The target was a GNAT family acetyltransferase from Holdemania.

Target sequence: MISKALPQEKKIVYGIWKQVFAGDDGGYTDYFFRTLYKPENTLVLKESGNIVSTLMRIPHSIMLAGHILETSMILGVATIPSYRKRGCMHELMNDVLDEVEHRELVTLIQAYNPSMYTQFGFEMVYYRRRYTVHRSQIPLCSNEGLTYKVQSQDLLDVYTAYVRRFDGFYLRTKEDFDHLQEECNAEGGKLIAYYDQNKQIQGYASLYQTAQGIEVRECIYLNSVALFKLLNLALQLKPEIILHTTQDEHLEKIIKDVTWQDYGFTMARINDYDLFNRLYGSAVTSPKEAFALSGKPLFMHEYA

Starting binder sequence: MKEELVQAMLPEFQKLHREIPLDNPSYKELEKLKKLFIRWINKGGKNDPNFYEKFKDFREKAEEIYEKSKQ

Predicted structure:
């Protein structure tokens, strides 16, 4: 039996996550269940009255080729080990597909094993780039204008300006940035910003400490001065950092001799091609074609 | 003018579907109306001499289906 989670079932869902996504996540699971978890966004599959499988579908809005779309992100797909290979994931996914078929045009998923979801019409469309950045590749600059004291509205303003040249991005709110600050703190990280001499924000970055060193999971900058200011602060923590961007930000054109690798990040499904094609005046037959309509590069940094 | 009305109606169908439970008969009724609307537009409905009257009929029928779902 599939249903939305009851409020009192939160501890059970949390326990399934801890069992299935075992390992050090830096505090992410504890933060998620403390702050982001909502039973109305959570599906549970029960066998003999016991929850054996779960997923979450979190609503949000994206800008896609000139239209604001109400969409959702599927995450946390988990089945307890004793019930694996019994079609639990298929049952949950089919329930989701029925729910979204006429209610949203695009549904997103971030999944550990993307190949499991192609059968449901999902296709990889968002890619990211992981740079290894060394101290020697970044010109030294002062810490003037850098701060750990950030205002969520300033972060939203910079993000909004930055994503204008992209497509497929989340329509973020001030609350999303309140959550980003909380998540960074909960995972032992820091959110930093750069303000110019006129006290106008020019960029921000989220820094995380991991077993591999310092990871910059998001770096938003309105110019190269902001970029170098933010990276210089990160490089004071470790002389080598990992910087994640969207695939098409092309920091290798700004940072000489940097090395990098691309990776798949988020898959998409078009739930109603007839409606989509009427809305966009298009003839797309796949998520990749749909997400290419604007000709702009895609942007997504939202980690699930 | 006509294209703007069509463009607004397409997401309106989705908004209304969000408000109707999956097991309510009005859910499938609205699905059928949406398919008829898209077919009409794709077959040249914007060139129909009665476009505005027929568009209004589609909108009113969608509202009726939604209101019935609340009963």
């Amino acid at each position: 039996m599939i249903s939305k989670a009851l409020p009192q079932e939160k501890k059970i869902v949390y326990g399934i996550w801890k069992q299935v996504f075992a390992g050090d996540d830096g505090g992410y699971t504890d933060y998620f269940f403390r702050t982001l978890y909502k039973p109305e966004n959570t599906l549970v599959l029960k066998e003999s009255g016991n929850i054996v499988s779960t997923l979450m579908r979190i609503p949000h809005s994206i800008m896609l080729a000139g239209h604001i779309l109400e969409t959702s992100m599927i995450l946390g797909v988990a089945t307890i080990p004793s019930y694996r290979k019994r079609g639990c994931m298929h049952e949950l996914m089919n329930d989701v597909l029925d729910e979204v078929e006429h209610r949203e045009l695009v549904t997103l998923i971030q999944a550990y094993n993307p190949s499991m979801y192609t059968q449901f019409g999902f296709e990889m469309v968002y890619y990211r780039r992981r740079y290894t950045v060394h101290r020697s590749q970044i010109p030294l600059c002062s810490n003037e204008g850098l701060t750990y004291k950030v205002q969520s509205q300033d972060l939203l303003d910079v993000y909004t300006a930055y994503v204008r040249r992209f497509d497929g991005f989340y329509l973020r709110t001030k609350e999303d940035f309140d959550h980003l600050q909380e998540e960074c703190n909960a995972e032992g990280g820091k959110l930093i910003a750069y303000y110019d001499q006129n006290k106008q924000i020019q960029g921000y970055a989220s820094l995380y400490q991991t077993a591999q060193g310092i990871e910059v999971r998001e770096c938003i900058y309105l110019n190269s001065v902001a970029l170098f200011k933010l990276l210089n602060l990160a490089l004071q923590l470790k002389p080598e950092i990992i910087l994640h961007t969207t695939q098409d930000e092309h920091l290798e054109k700004i940072i000489k001799d940097v090395t990098w690798q691309d990776y798949g990040f988020t898959m998409a499904r078009i739930n109603d091609y007839d409606l989509f094609n009427r809305l966009y005046g298009s003839a797309v037959t796949s998520p990749k074609e749909a997400f290419a309509l604007s000709g702009k590069p895609l942007f997504m940094h939202e980690y699930a | 003018m006509k294209e703007e009305l069509v463009q607004a109606m397409l997401p309106e169908f989705q908004k209304l579907h969000r408000e109707i439970p999956l097991d309510n008969p009005s859910y499938k009724e609205l699905e059928k109306l949406k398919k008829l609307f898209i077919r009409w537009i794709n077959k040249g409905g914007k060139n129909d001499p009665n476009f505005y009257e027929k568009f209004k009929d589609f909108r009113e029928k969608a509202e009726e289906i939604y209101e019935k779902s609340k009963q």

All structures and binding outcomes described here were predicted by computer, and none was measured.

## Variant 1: position 24

Aspartate in place of the binder's Asn24 was predicted to be highly deleterious relative to the starting design. Asn24 sat in a loop with no consistent contact with the target, yet after the change the binder could no longer be placed reliably. The two side chains are nearly the same size, so the new negative charge may have disturbed the loop, but the contacts offered no explanation.

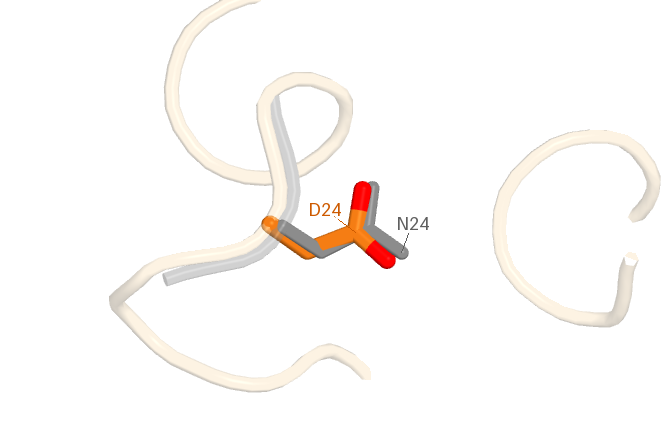
Aspartate in place of Asn24, overlaid on the earlier pose, with the old side chain gray and the new one orange; target residues, blue in these close-ups, are too distant to appear here. These views use one predicted model apiece and draw its polar contacts as dashes; only those that persist from model to model count as bonds in the text.

## Variant 2: position 11

With leucine in place of Pro11, the modelled interface improved. The proline, in the binder's first helix, had made no lasting contact, whereas leucine rested against the target's Leu279. The gain could have come from this hydrophobic pairing, from restoring the backbone NH that proline denies a helix, or from both. This variant became the best design so far.

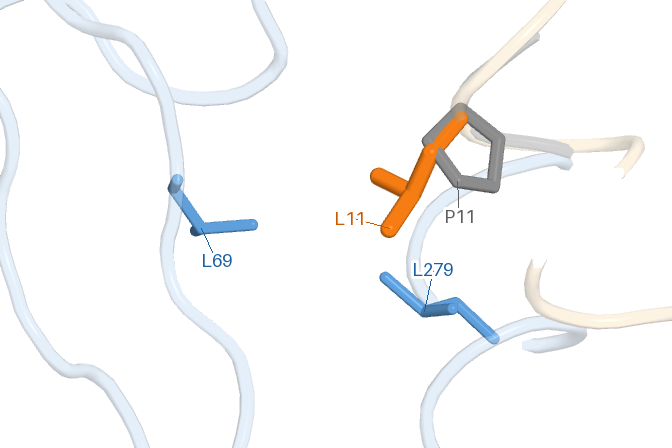
Leucine in place of Pro11, with the target's Leu69 and Leu279.

## Variant 3: position 17

Tryptophan in place of His17 underperformed badly in silico against the best design so far. From the first helix, the histidine had lain against the target's His102 and Arg103, with its backbone hydrogen-bonded to Arg103. The variant had no well-defined binding mode, perhaps because the larger indole could not fit where the two chains approached so closely.

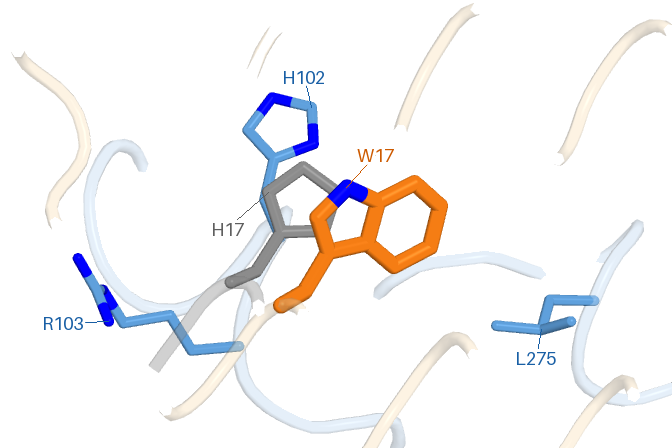
Tryptophan in place of His17, beside the target's His102, Arg103 and Leu275.

## Variant 4: position 7

The variant with lysine in place of Gln7 was expected to be a much weaker binder. This first-helix glutamine had touched the target's His67 and Leu279 and hydrogen-bonded to the Leu279 backbone. Lysine still leaned on Leu279 but lost both the hydrogen bond and His67. A long side chain was apparently not enough, and the neutral amide seemed to suit the site better than a charged amine.

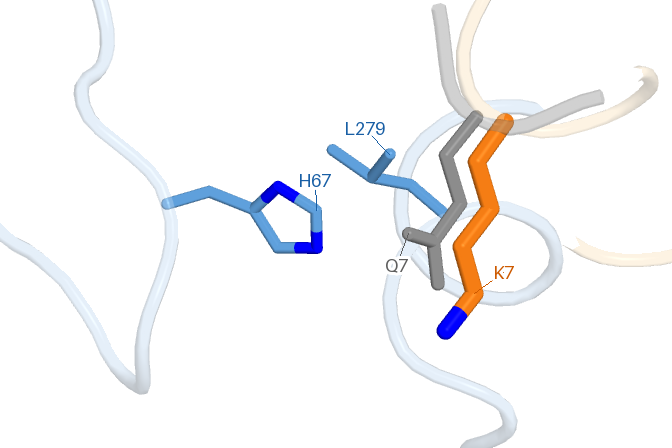
Lysine in place of Gln7, with the target's His67 and Leu279.

## Variant 5: positions 3 and 27

Histidine in place of Glu3, together with phenylalanine in place of Tyr27, made the modelled interface deteriorate sharply. Glu3, early in the first helix, had formed a salt bridge with the target's Arg278, while Tyr27 in the second helix had met the target's His102 and Arg103. No dependable complex emerged for the variant. Losing either the negative charge or the tyrosine hydroxyl could have been responsible.

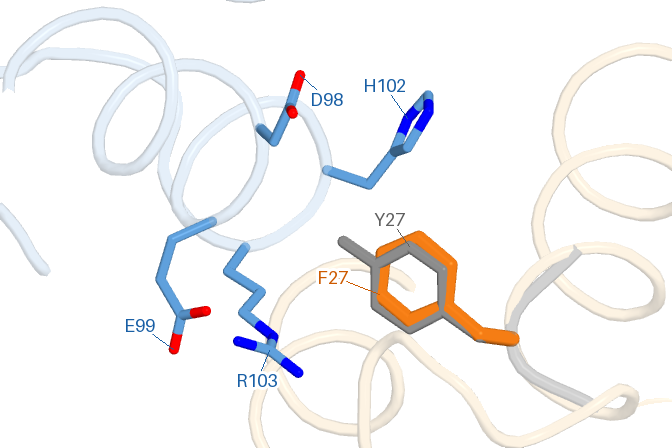
Phenylalanine in place of Tyr27, overlaid on the earlier pose near the target's Asp98, Glu99, His102 and Arg103.

## Variant 6: position 31

Glycine in place of Glu31 was predicted to be very harmful. The glutamate had reached from the second helix to lie against the target's His102 and hydrogen-bond to it. Glycine has no side chain to do either, and the binder's position became uncertain. The lost interaction was a plausible cause, possibly compounded by glycine's tendency to loosen a helix.

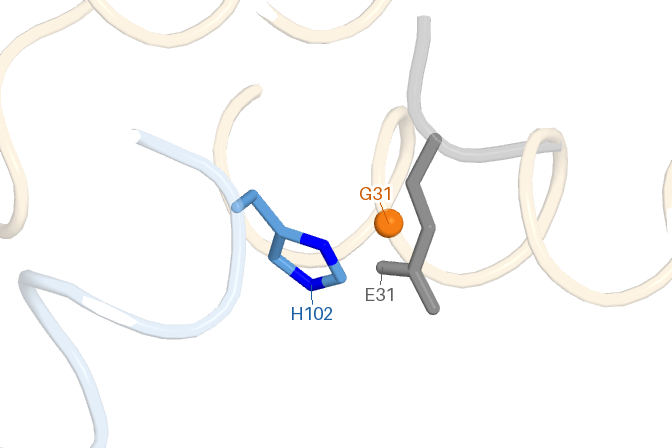
Glycine in place of Glu31, next to the target's His102.

## Variant 7: positions 22 and 31

Combining proline in place of Leu22 with lysine in place of Glu31 gave a variant that greatly underperformed in silico. Leu22, in the loop between the helices, had contacted the target's Asp98, and Glu31 had bonded to the target's His102. The prediction no longer settled on a convincing arrangement. Proline restricts the backbone and lysine reverses the charge, but their effects could not be separated here.

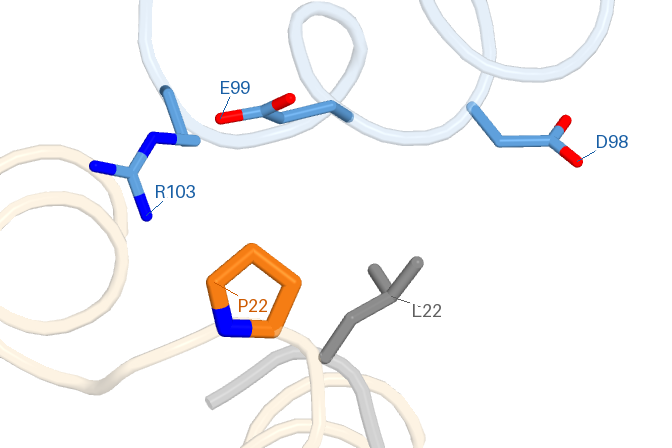
Proline in place of Leu22, with the target's Asp98, Glu99 and Arg103.

## Variant 8: position 14

The modelled interface deteriorated severely with alanine in place of Gln14. The glutamine had extended from the first helix across the target's Arg103 and Glu104, and without it no reliable docking was found. Since alanine is very comfortable in a helix, the likelier problem was that a methyl group could not cover the same surface.

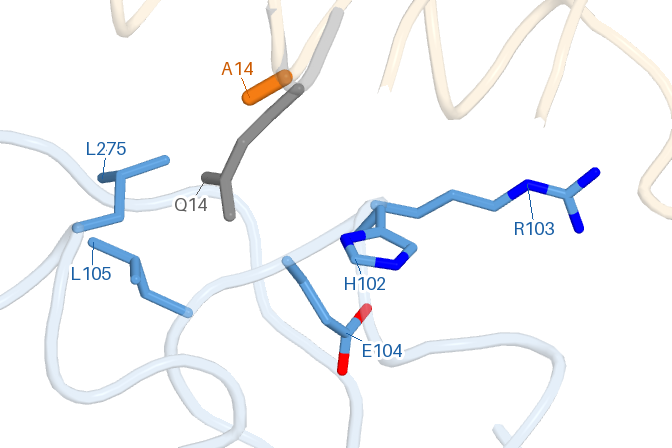
Alanine in place of Gln14, overlaid on the earlier pose with the target's His102 through Leu105 and Leu275.

## Variant 9: positions 18 and 41

Glutamine in place of Arg18 and tyrosine in place of Ile41 were jointly predicted to be strongly deleterious. Arg18, on the first helix, had contacted the target's Glu70 and Arg103 and hydrogen-bonded to the Arg103 backbone. Ile41, on the second, had rested on the target's Arg278. How the variant would sit was unclear. Glutamine may have lacked the reach, or the tyrosine ring may have been too bulky.

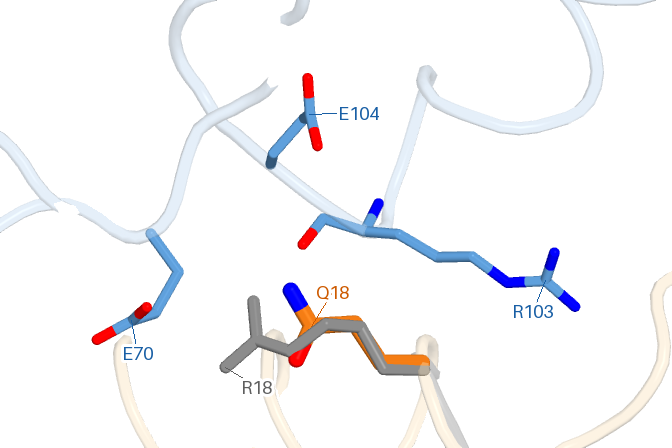
Glutamine in place of Arg18, overlaid on the earlier pose beside the target's Glu70, Arg103 and Glu104.

## Variant 10: positions 14 and 31

A far weaker binder was expected from phenylalanine in place of Gln14 with serine in place of Glu31. The phenylalanine kept glutamine's target partners, Arg103 and Glu104, and added His102, Leu105 and Leu275. Serine still touched the target's His102 but made no hydrogen bond to it.

Other contacts shifted too. The binder's Lys34 lost its salt bridge to the target's Asp272, its Leu10 left the target's Leu279, and its Leu22 traded the target's Asp98 for Glu99 and Arg103. Either change could have been at fault, and the ring's broader contact evidently did not offset the losses.

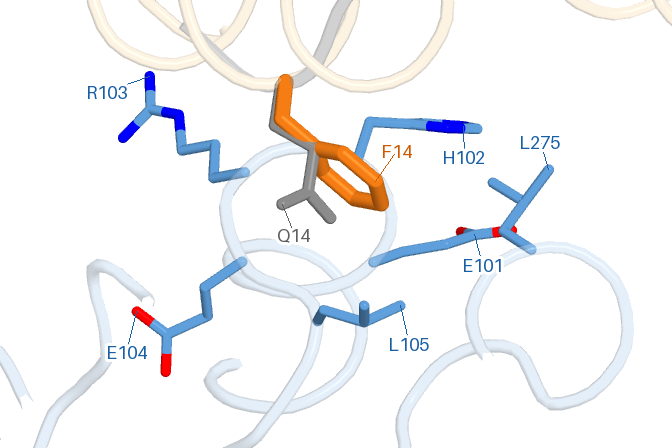
Phenylalanine in place of Gln14, with the target's Glu101 through Leu105 and Leu275.

## Variant 11: positions 41 and 46

With glutamine in place of Ile41 and leucine in place of Lys46, the variant outperformed the best design so far in silico. Both positions lay near the target's Arg278. Isoleucine had only rested against it, whereas glutamine kept that contact and added a hydrogen bond. Lys46, in the loop after the second helix, had held a positive charge near the arginine, while the neutral leucine merely grazed it. The binder's Gln14 also picked up the target's Leu105, and its Ile38 the target's Asp274.

The hydrogen bond and the relief of repulsion may each have contributed. Both changes were carried forward, along with Leu11.

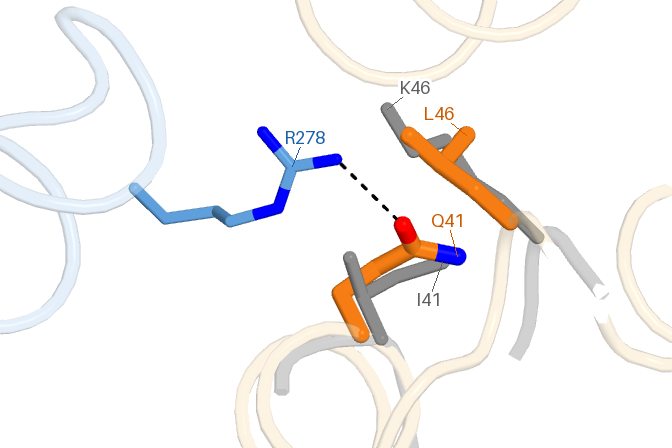
Glutamine in place of Ile41 and leucine in place of Lys46, around the target's Arg278.

## Variant 12: positions 21 and 38

Lysine in place of Pro21, paired with leucine in place of Ile38, was predicted to be very harmful to the new best design so far. The loop proline had only brushed the target's Arg103, while Ile38 on the second helix had fitted against the target's Asp274 and Leu275. The variant yielded no trustworthy complex. Lysine may have loosened the loop or repelled the arginine, or leucine's different branching may have spoiled the fit.

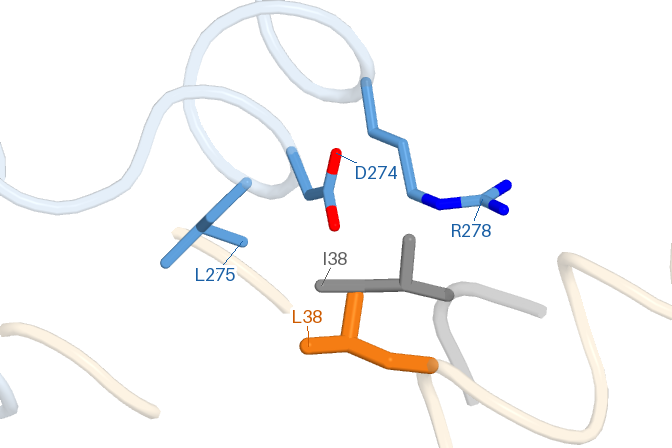
Leucine in place of Ile38, with the target's Asp274, Leu275 and Arg278.

## Variant 13: positions 14 and 46

Glutamate in place of Gln14 plus glutamine in place of Leu46 underperformed by a wide margin in silico. Gln14 by now contacted the target's Arg103, Glu104, Leu105 and Leu275, whereas Leu46 scarcely reached the target's Arg278. The binding mode became indeterminate. An acid beside the target's Glu104 and those leucines seemed the likelier difficulty, although that change was not tested alone.

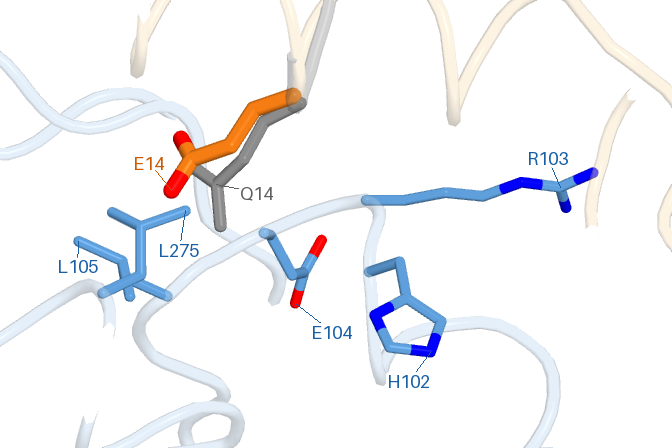
Glutamate in place of Gln14, overlaid on the earlier pose with the target's His102 through Leu105 and Leu275.

## Variant 14: positions 7 and 18

With serine in place of Gln7 and tryptophan in place of Arg18, the modelled interface deteriorated drastically. Each original side chain had hydrogen-bonded to the target's backbone, Gln7 at Leu279 and Arg18 at Arg103, and the variant could not be positioned with any certainty. Serine was perhaps too short for the first bond, and a rigid indole a poor substitute for flexible, charged arginine in the second.

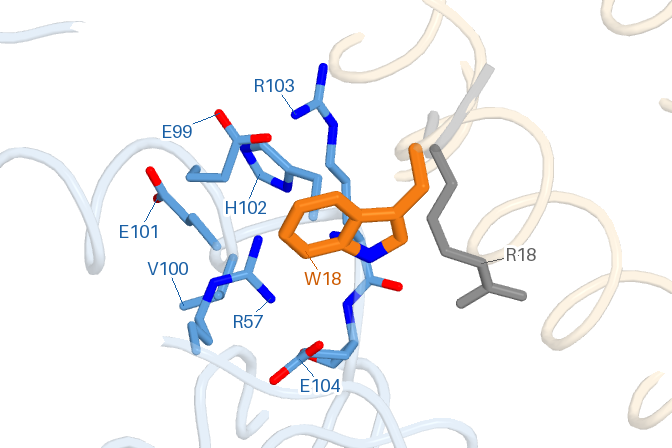
Tryptophan in place of Arg18, with the target's Arg57 and Glu99 through Glu104.

## Variant 15: position 46

Valine in place of Leu46 was predicted to be essentially neutral. Both side chains made only glancing contact with the target's Arg278, which suggested that the exact shape of an aliphatic residue mattered little at this edge of the interface. Leucine was retained.

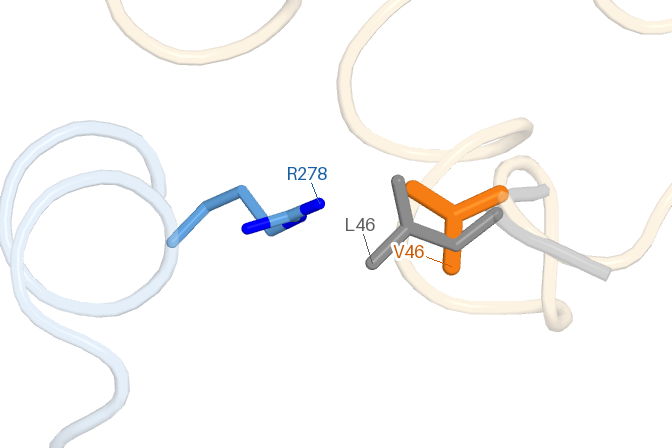
Valine in place of Leu46, near the target's Arg278.

## Variant 16: position 31

Lysine in place of Glu31, this time on its own, was expected to give a much weaker binder. Where glutamate had hydrogen-bonded to the target's His102, lysine left the complex poorly defined, so the proline in variant 7 was not needed for such a result. Because lysine suits a helix well, the loss of the carboxylate offered the simplest explanation common to the glycine, serine and lysine variants.

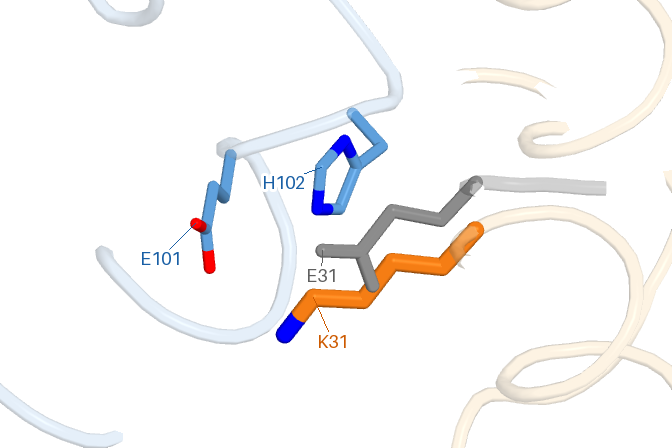
Lysine in place of Glu31, beside the target's Glu101 and His102.

## The resulting design

The best design overall was variant 11, carrying leucine in place of Pro11, glutamine in place of Ile41 and leucine in place of Lys46. It far outperformed the starting design in silico, and its interface was predicted with confidence.

Final binder sequence: MKEELVQAMLLEFQKLHREIPLDNPSYKELEKLKKLFIRWQNKGGLNDPNFYEKFKDFREKAEEIYEKSKQ

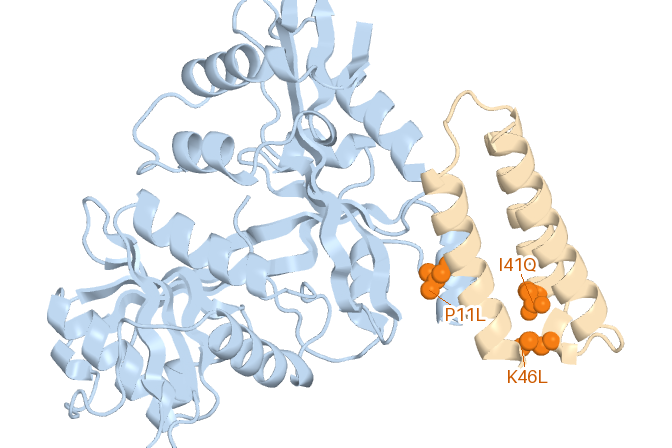
The whole final complex, with the target pale blue, the binder pale orange and the side chains that differ from the start as orange spheres.

## What this target wanted from a binder

Along the target's loop from His102 to Leu105, the predictions favored polar binder side chains of particular size and charge: glutamine at 14, histidine at 17, and glutamate at 31 to hydrogen-bond to His102. Single changes supported each of these. The binder's Arg18, bonded to that loop's backbone, and its Tyr27 also looked worth keeping, though they were changed only in pairs. Its Lys34 linked the target's His102 and Asp272 but was never varied.

Along the target's helix bearing Leu275, Arg278 and Leu279, the favored binder presented aliphatic side chains at 10, 11 and 38, with the clearest evidence for Leu11, and a glutamine at 7 to reach the target's backbone. Around the target's Arg278, it offered an acid at 3, a hydrogen-bonding amide at 41 and an uncharged residue at 46, where leucine and valine served about equally.

The predictions argued against proline at binder position 11, lysine at 7 or 31, tryptophan at 17, and trimming away the side chains at 14 or 31. They also disfavored aspartate at 24, a reminder that a loop position without a consistent target contact was not necessarily free to change.